User: An arginine and a phenylalanine, both on strands, mark this site on acetyl-CoA carboxylase from Liquorilactobacillus. How does a 63-residue minibinder engage it?

Target: MAEMPSNNQAIKETYLISQRITQHFHPHTKARYQILVVNNRFDQVFNFFFELQRSSQLPHSFPLHQVTYYDLAFLEKIIQLLQAEYGFTFTFRNFTGLFWPSTQQKISKHFRFKLANNLFNKDNLANNNSQNS

Starting binder: MSKEAEEANRFFFELAKILEKRLKKFLKEIGASPEDSEIIVESVLAFLDSQHFKVMTAIEKRQ

Here is the predicted structure of the unmutated complex.
């Protein structure tokens, strides 16, 4: 039987992703940013990409990290932790028909966990491509 | 990011855009349901993304 990852493992995965984001994210640029999460059924992993497009330039996708524990509840914890840290738009590929296990929300192409961002961002947090938490 | 990594990123991004457009058009022409078309297109793009990730990893190992 495979062992279930702890919350510490989700925090560790989130930290690895965050470090890679820092390598590519420069808040002072005029660009659109998003995180693409891909459900890779062939290798049974979740691939994270950092995507950006500066004005009038071609878009770029940078590989961030591969989450190898292939469990939707584990992924959900990572996404929740990332969204508590960042205001980036998350896009999801190849999750059609799936639901987040704890929130029971359908996984759509664009997703933000409302609780982490909206409770603290009620009135007037400056948002330079969702860097503020 | 190295020149090779930037070229690979551009290649896979542009290929994904072309494949998505062409595959959607073909599936519509043969009468696939919207539901089936979405599943097929998403699966193909996810496979392409897996190759993109592997190529970038190989480039990083050489750097």
């Amino acid at each position: 039987m495979a062992e279930m990852p702890s919350n510490n493992q989700a925090i560790k995965e989130t930290y690895l992703i965050s470090q890679r984001i820092t390598q590519h994210f420069h808040p002072h640029t005029k660009a659109r940013y998003q995180i693409l999460v891909v459900n890779n059924r062939f290798d049974q992993v979740f691939n994270f990409f950092f995507e950006l497009q500066r004005s009038s330039q071609l878009p770029h996708s940078f590989p961030l990290h591969q989450v190898t524990y292939y469990d939707l509840a584990f992924l959900e914890k990572i996404i929740q932790l990332l969204q508590a840290e960042y205001g980036f738009t998350f896009t999801f590929r190849n999750f059609t028909g799936l639901f987040w296990p704890s929130t029971q929300q359908k996984i759509s192409k664009h997703f933000r966990f409302k609780l982490a961002n909206n409770l603290f961002n009620k009135d007037n947090l400056a948002n330079n491509n969702s860097q503020n938490s | 990011m190295s020149k090779e990594a930037e070229e690979a990123n551009r290649f896979f991004f542009e290929l994904a855009k072309i494949l998505e457009k062409r595959l959607k058009k073909f599936l519509k022409e043969i009468g696939a349901s919207p539901e089936d078309s979405e599943i097929i297109v998403e699966s193909v793009l996810a496979f392409l993304d897996s190759q993109h990730f592997k190529v970038m990893t190989a480039i990083e190992k050489r750097q």

Reply: The binder's second helix does most of the work. Its Asp49 forms a salt bridge with target Arg93, and its Phe53 rests against target Phe49 and Pro63. The first helix meets target Pro59 and Ser61. All structures and binding effects here are computed predictions, not experimental findings.

User: Taking the best binder so far as the parent sequence in each trial, what do Glu42Gln and Ser43Gly do?

Reply: The pair ranks level with the parent sequence and is not kept. On the second helix, Gln42 preserves glutamate's hydrogen bond to the backbone of target Asn94, which needs no charge. Gly43 adds a backbone hydrogen bond to that residue, without net benefit.

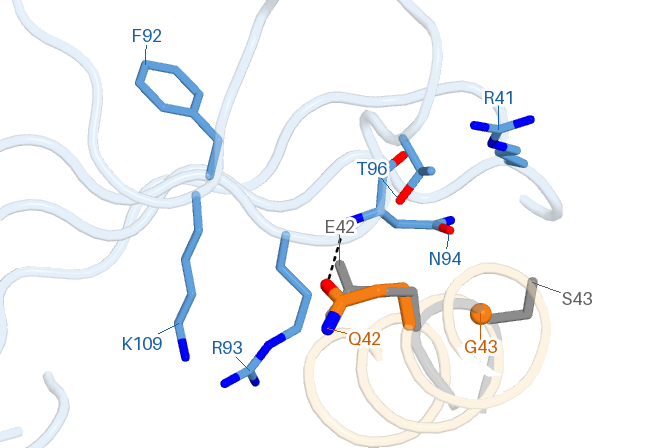
Glu42Gln and Ser43Gly near target Arg93 and Asn94, with old side chains gray, new ones orange and target residues blue. Only one of the repeated predictions is pictured each time, with dashes for its possible hydrogen bonds; the text follows the consensus of the predictions, so the two can differ.

User: And Ala46Tyr, on the same helix?

Reply: It comes out far behind in the prediction and is dropped. Alanine sits against target Asn94, while the tyrosine variant cannot be placed reliably. The ring probably needs more room than this spot offers.

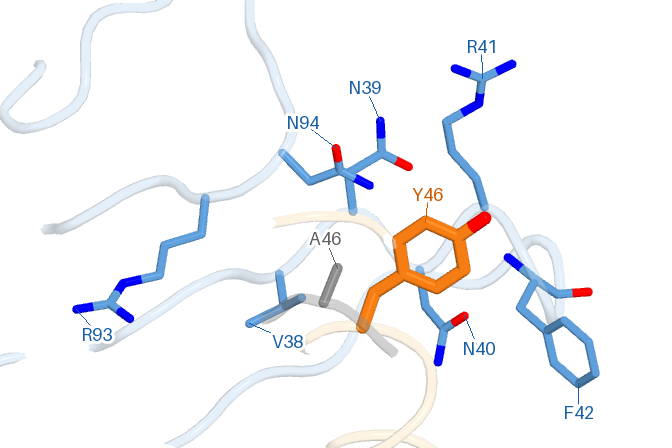
Ala46Tyr near target Val38, Phe42, Arg93 and Asn94.

User: What about Met1Arg, Leu45Asp and Ser50Gln?

Reply: They rank lower, so the parent sequence stays. The binder's N-terminal residue loses target Phe62. On the second helix, position 45 trades packing against target Arg93 for a salt bridge to Arg112, and position 50 goes from faint contact to hydrogen bonds with target Asn40, Asp43 and Asn47. Lost hydrophobic packing may outweigh the polar gains, though no mutation is isolated.

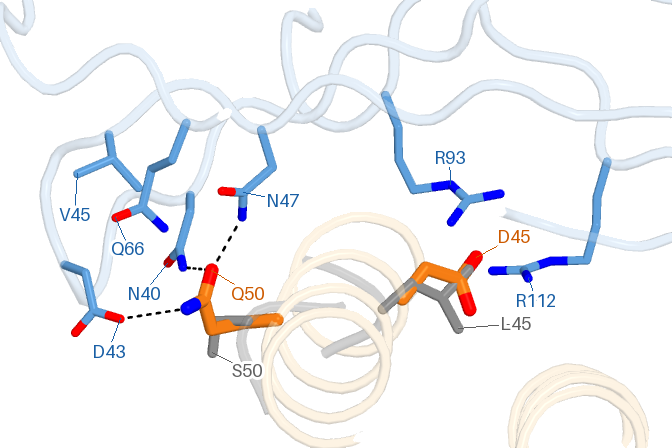
Ser50Gln and Leu45Asp with target Asn40, Asp43, Asn47, Arg93 and Arg112.

User: How do Asn9Thr and His52Leu fare?

Reply: Predicted binding hardly changes, and neither is retained. Thr9, on the first helix, still touches target Ser61 but loses asparagine's hydrogen bond to its backbone. Leu52, on the second, gives up target Phe49. Binder Ala46 gains contact with target Arg93, perhaps compensating.

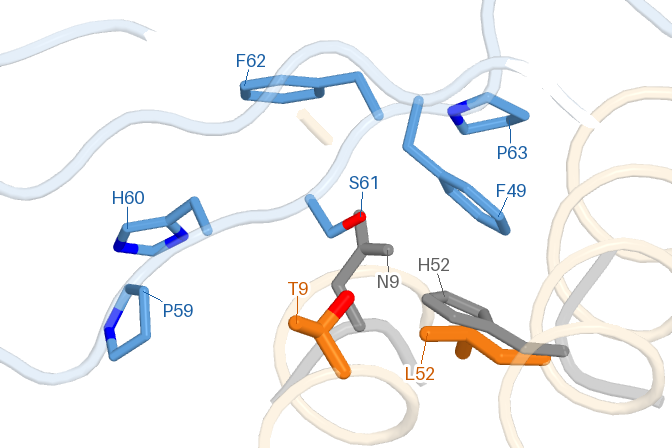
Asn9Thr and His52Leu with target Phe49 and Ser61.

User: What does Ala16Lys do on the first helix?

Reply: It is predicted to boost binding and joins the parent sequence. Alanine has no stable partner, and lysine lies near target Arg93, where like charges should repel. Binder Asn9 gains a hydrogen bond to the backbone of target Pro59, but the local contacts don't explain the improvement.

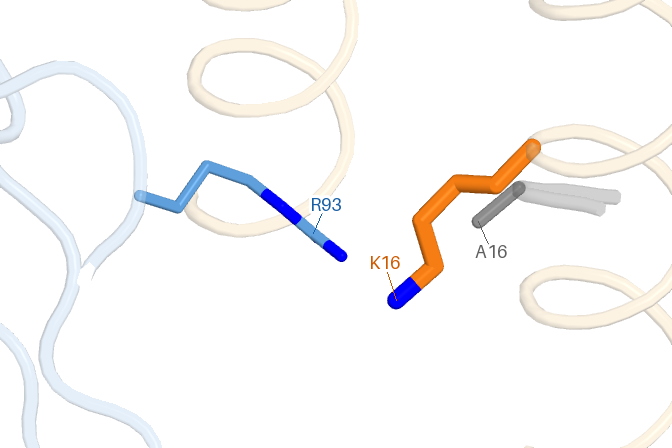
Ala16Lys beside target Arg93.

User: And Ala5Gln, Asn9Glu and His52Tyr together?

Reply: This trial ranks far higher, and all three carry forward. Tyr52 turns histidine's glancing contact with target Ser61 into packing against Phe49 and Ser61, plus a hydrogen bond to the Ser61 backbone. Glu9 exchanges a hydrogen bond to the target's Pro59 backbone for one to His60. Position 5, on the first helix, remains unengaged. Tyrosine's ring and hydroxyl plausibly suit this partly aromatic, partly polar patch, but the credit belongs to the set.

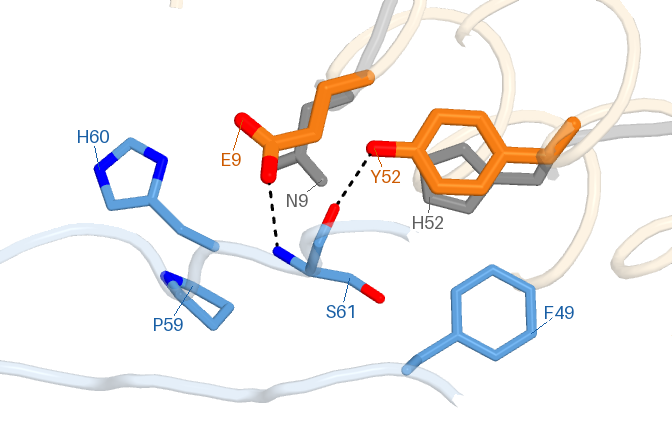
Asn9Glu and His52Tyr with target Phe49, Pro59, His60 and Ser61.

User: What about Ser43Gly alone?

Reply: The ranking holds steady, and serine stays. Either residue only grazes target Asn94, suggesting that the hydroxyl contributes little.

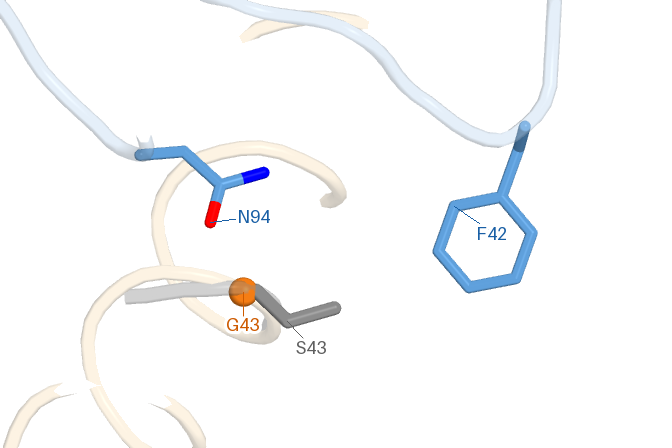
Ser43Gly near target Phe42 and Asn94.

User: And Ser43Gly with Glu42Gln and Val55Ile?

Reply: They roughly tie with the parent sequence and are left out. Position 42 goes from hydrogen bonding with target Asn94 to simply resting against it, while the Gly43 backbone picks up a bond there, possibly an even trade. Farther along the second helix, position 55 has no lasting partner either way.

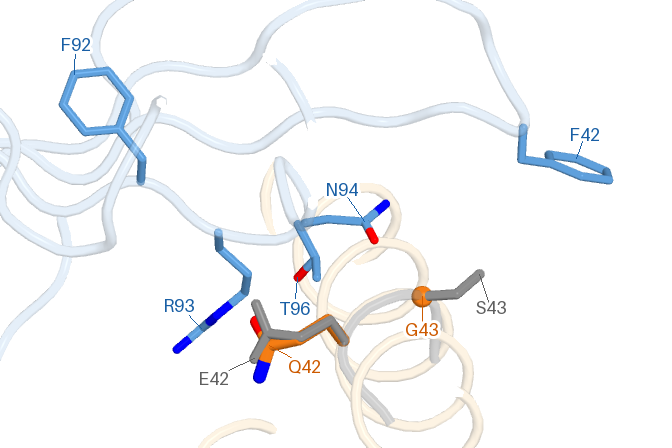
Glu42Gln and Ser43Gly with target Arg93, Asn94 and Thr96.

User: How does Ser50Thr do?

Reply: It is predicted to diminish binding and is discarded. Threonine keeps serine's hydrogen bond to target Asn40 and adds one to Asn47, so the contacts don't account for the loss. Its extra methyl group may fit poorly among these polar residues.

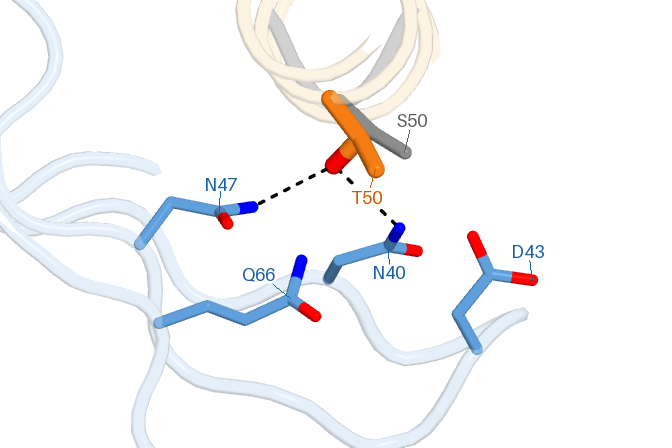
Ser50Thr with target Asn40, Asp43 and Asn47.

User: What happens with Glu38Lys, Phe47Met and Glu60Gln, all on the second helix?

Reply: They rank far lower, and none is kept. Neutral Gln60 loses the salt bridge to target Arg20, and Lys38 retains little of glutamate's contact with target Thr96. Met47 still lies against target Phe42. Binder Glu42 also loses its bond to target Asn94. Removing the acidic groups may be costly, although this trial cannot separate the causes.

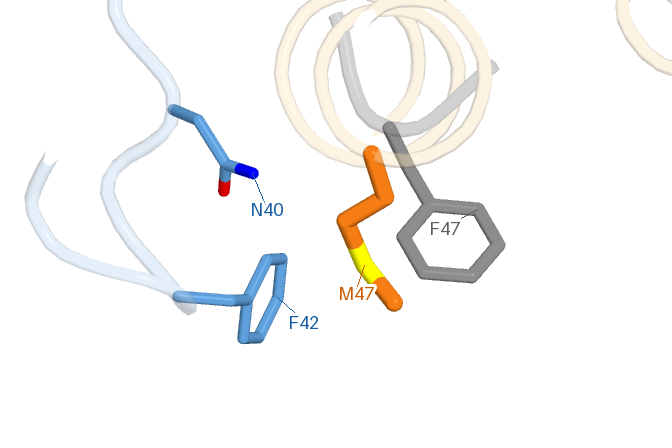
Phe47Met near target Asn40 and Phe42.

User: And Ile39Gln, also on that helix?

Reply: It comes out behind in the prediction, so isoleucine remains. Isoleucine leans on target Thr96, whereas glutamine finds no steady partner. A hydrophobic side chain probably suits threonine's methyl group better than an amide does.

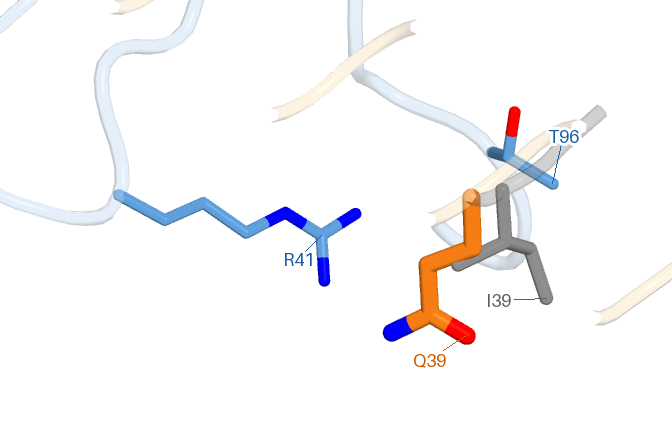
Ile39Gln near target Arg41 and Thr96.

User: What about Phe13Tyr with Ser43Gly?

Reply: Predicted binding is much the same, and the parent sequence stands. On the first helix, Tyr13 keeps phenylalanine's contact with target Pro59 and also reaches Leu58, while position 43 still just brushes target Asn94. Either ring seems acceptable against the proline's loop.

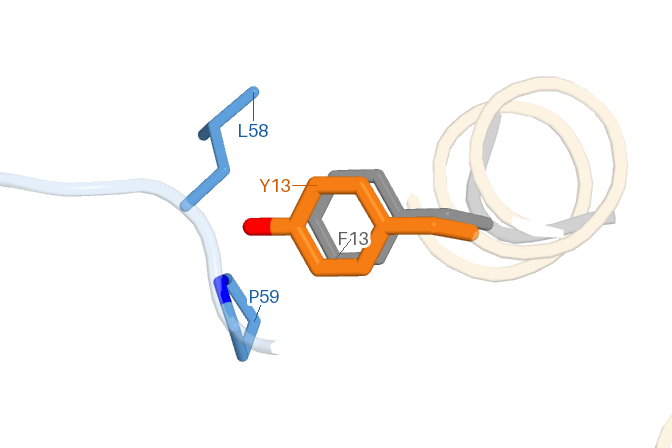
Phe13Tyr with target Leu58 and Pro59.

User: And nearby Arg10Phe?

Reply: It ranks about equally and is not adopted. Phenylalanine settles against target Leu58, which arginine only skims, but the added hydrophobic contact brings no evident advantage.

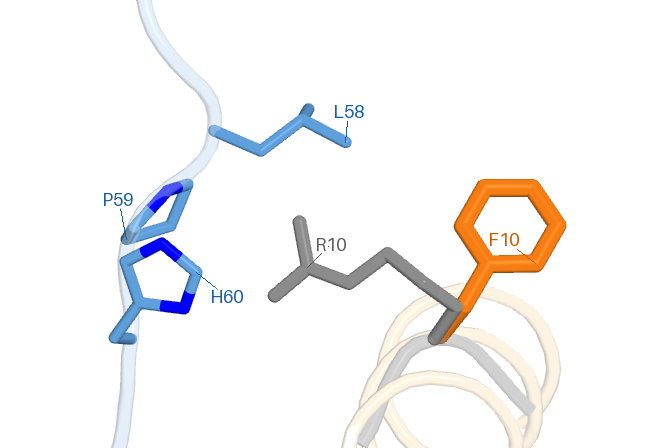
Arg10Phe with target Leu58, Pro59 and His60.

User: How do Glu42Asp, Ala46Leu and Phe53Tyr fare?

Reply: They are predicted to diminish binding sharply and are dropped. The shorter Asp42 loses the hydrogen bond to target Asn94. Leu46 touches target Phe42 and Asn94, where alanine touches Arg93 and Asn94. Tyr53 keeps the ring's contacts and adds hydrogen bonds to the target backbone at His65 and Gln66, yet binder Ile39, Leu45 and Asp49 all lose packing. Bulk at position 46 might displace the helix, consistent with Ala46Tyr, but the other mutations could contribute.

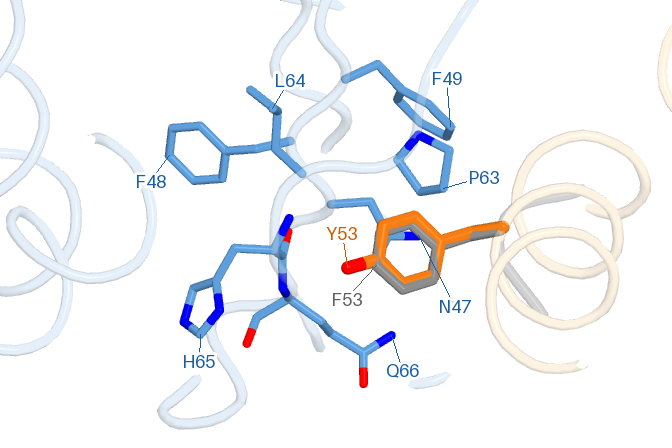
Phe53Tyr with target Phe49, Pro63, His65 and Gln66.

User: What does Glu38Ile do?

Reply: It comes out far behind in the prediction, so glutamate stays. Contact with target Thr96 fades, binder Ile39 and Leu45 lose their packing, and binder Glu42 switches its hydrogen bond from target Asn94 to Thr96. As in the trial containing Glu38Lys, losing this glutamate may unsettle the neighboring stretch of helix.

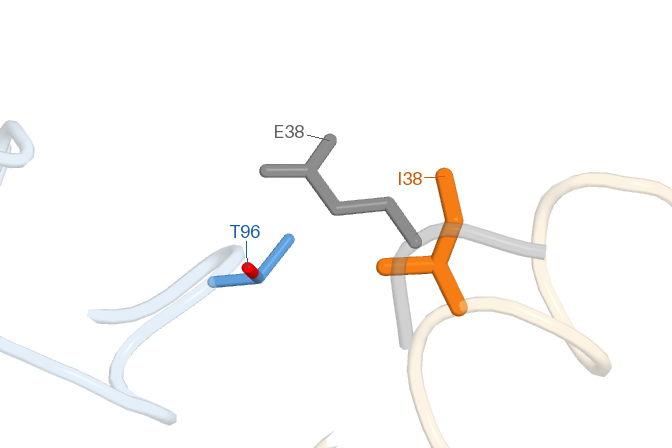
Glu38Ile beside target Thr96.

User: And Glu14Phe with Ser50Gly?

Reply: The pair ranks higher and enters the parent sequence. On the first helix, Phe14 meets target Leu58, where glutamate has no steady contact. Gly50 surrenders serine's hydrogen bond to target Asn40. Elsewhere, binder Phe13 reaches target Leu58, binder Tyr52 reaches target Pro63, and binder Glu38 forms a salt bridge with target Lys109. Covering the leucine or removing bulk at position 50 could improve the fit, but neither effect is isolated.

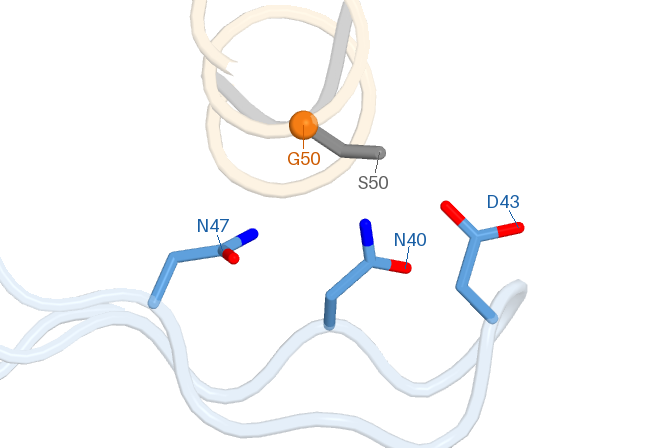
Ser50Gly near target Asn40, Asp43 and Asn47.

User: Which design is best overall?

Reply: The one carrying Ala5Gln, Asn9Glu, Glu14Phe, Ala16Lys, Ser50Gly and His52Tyr. It ranks far higher than the start, and its interface is predicted with confidence.

Final binder: MSKEQEEAERFFFFLKKILEKRLKKFLKEIGASPEDSEIIVESVLAFLDGQYFKVMTAIEKRQ

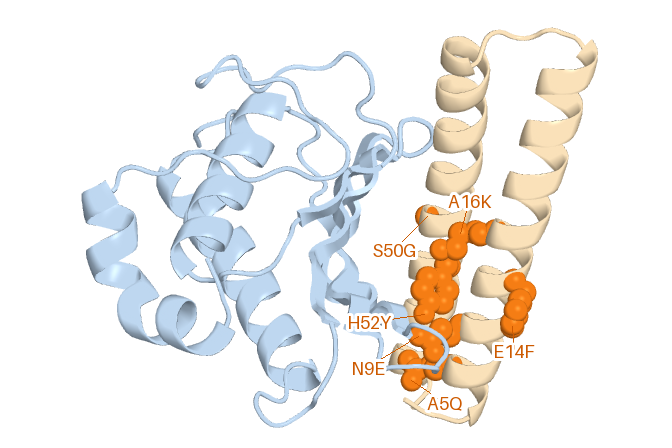
The whole final complex, with the target pale blue, the binder pale orange and side chains that differ from the start as orange spheres.

User: So what does this target want from a binder?

Reply: The predictions favor aromatic side chains over its hydrophobic patches: binder Tyr52 and Phe53 against target Phe49 and Pro63, binder Phe13 and Phe14 against target Leu58, and binder Phe47 against target Phe42. Nonpolar Ile39 and Leu45 add packing against target Thr96 and Arg93.

Around these, they favor complementary charges, with binder Glu38, Asp49, Lys54 and Glu60 pairing with target Lys109, Arg93, Asp43 and Arg20, respectively. Of those, only Glu38 is tested alone. Binder Glu9 and Glu42 supply hydrogen bonds, although glutamine appears tolerated at 42, and binder Lys16 is favored for unclear reasons.

The predictions also favor keeping binder positions 46 and 50 small, with alanine at 46 and glycine or serine at 50. They argue against replacing Glu38, making position 39 polar, or enlarging those small residues, even when a larger side chain offers extra hydrogen bonds.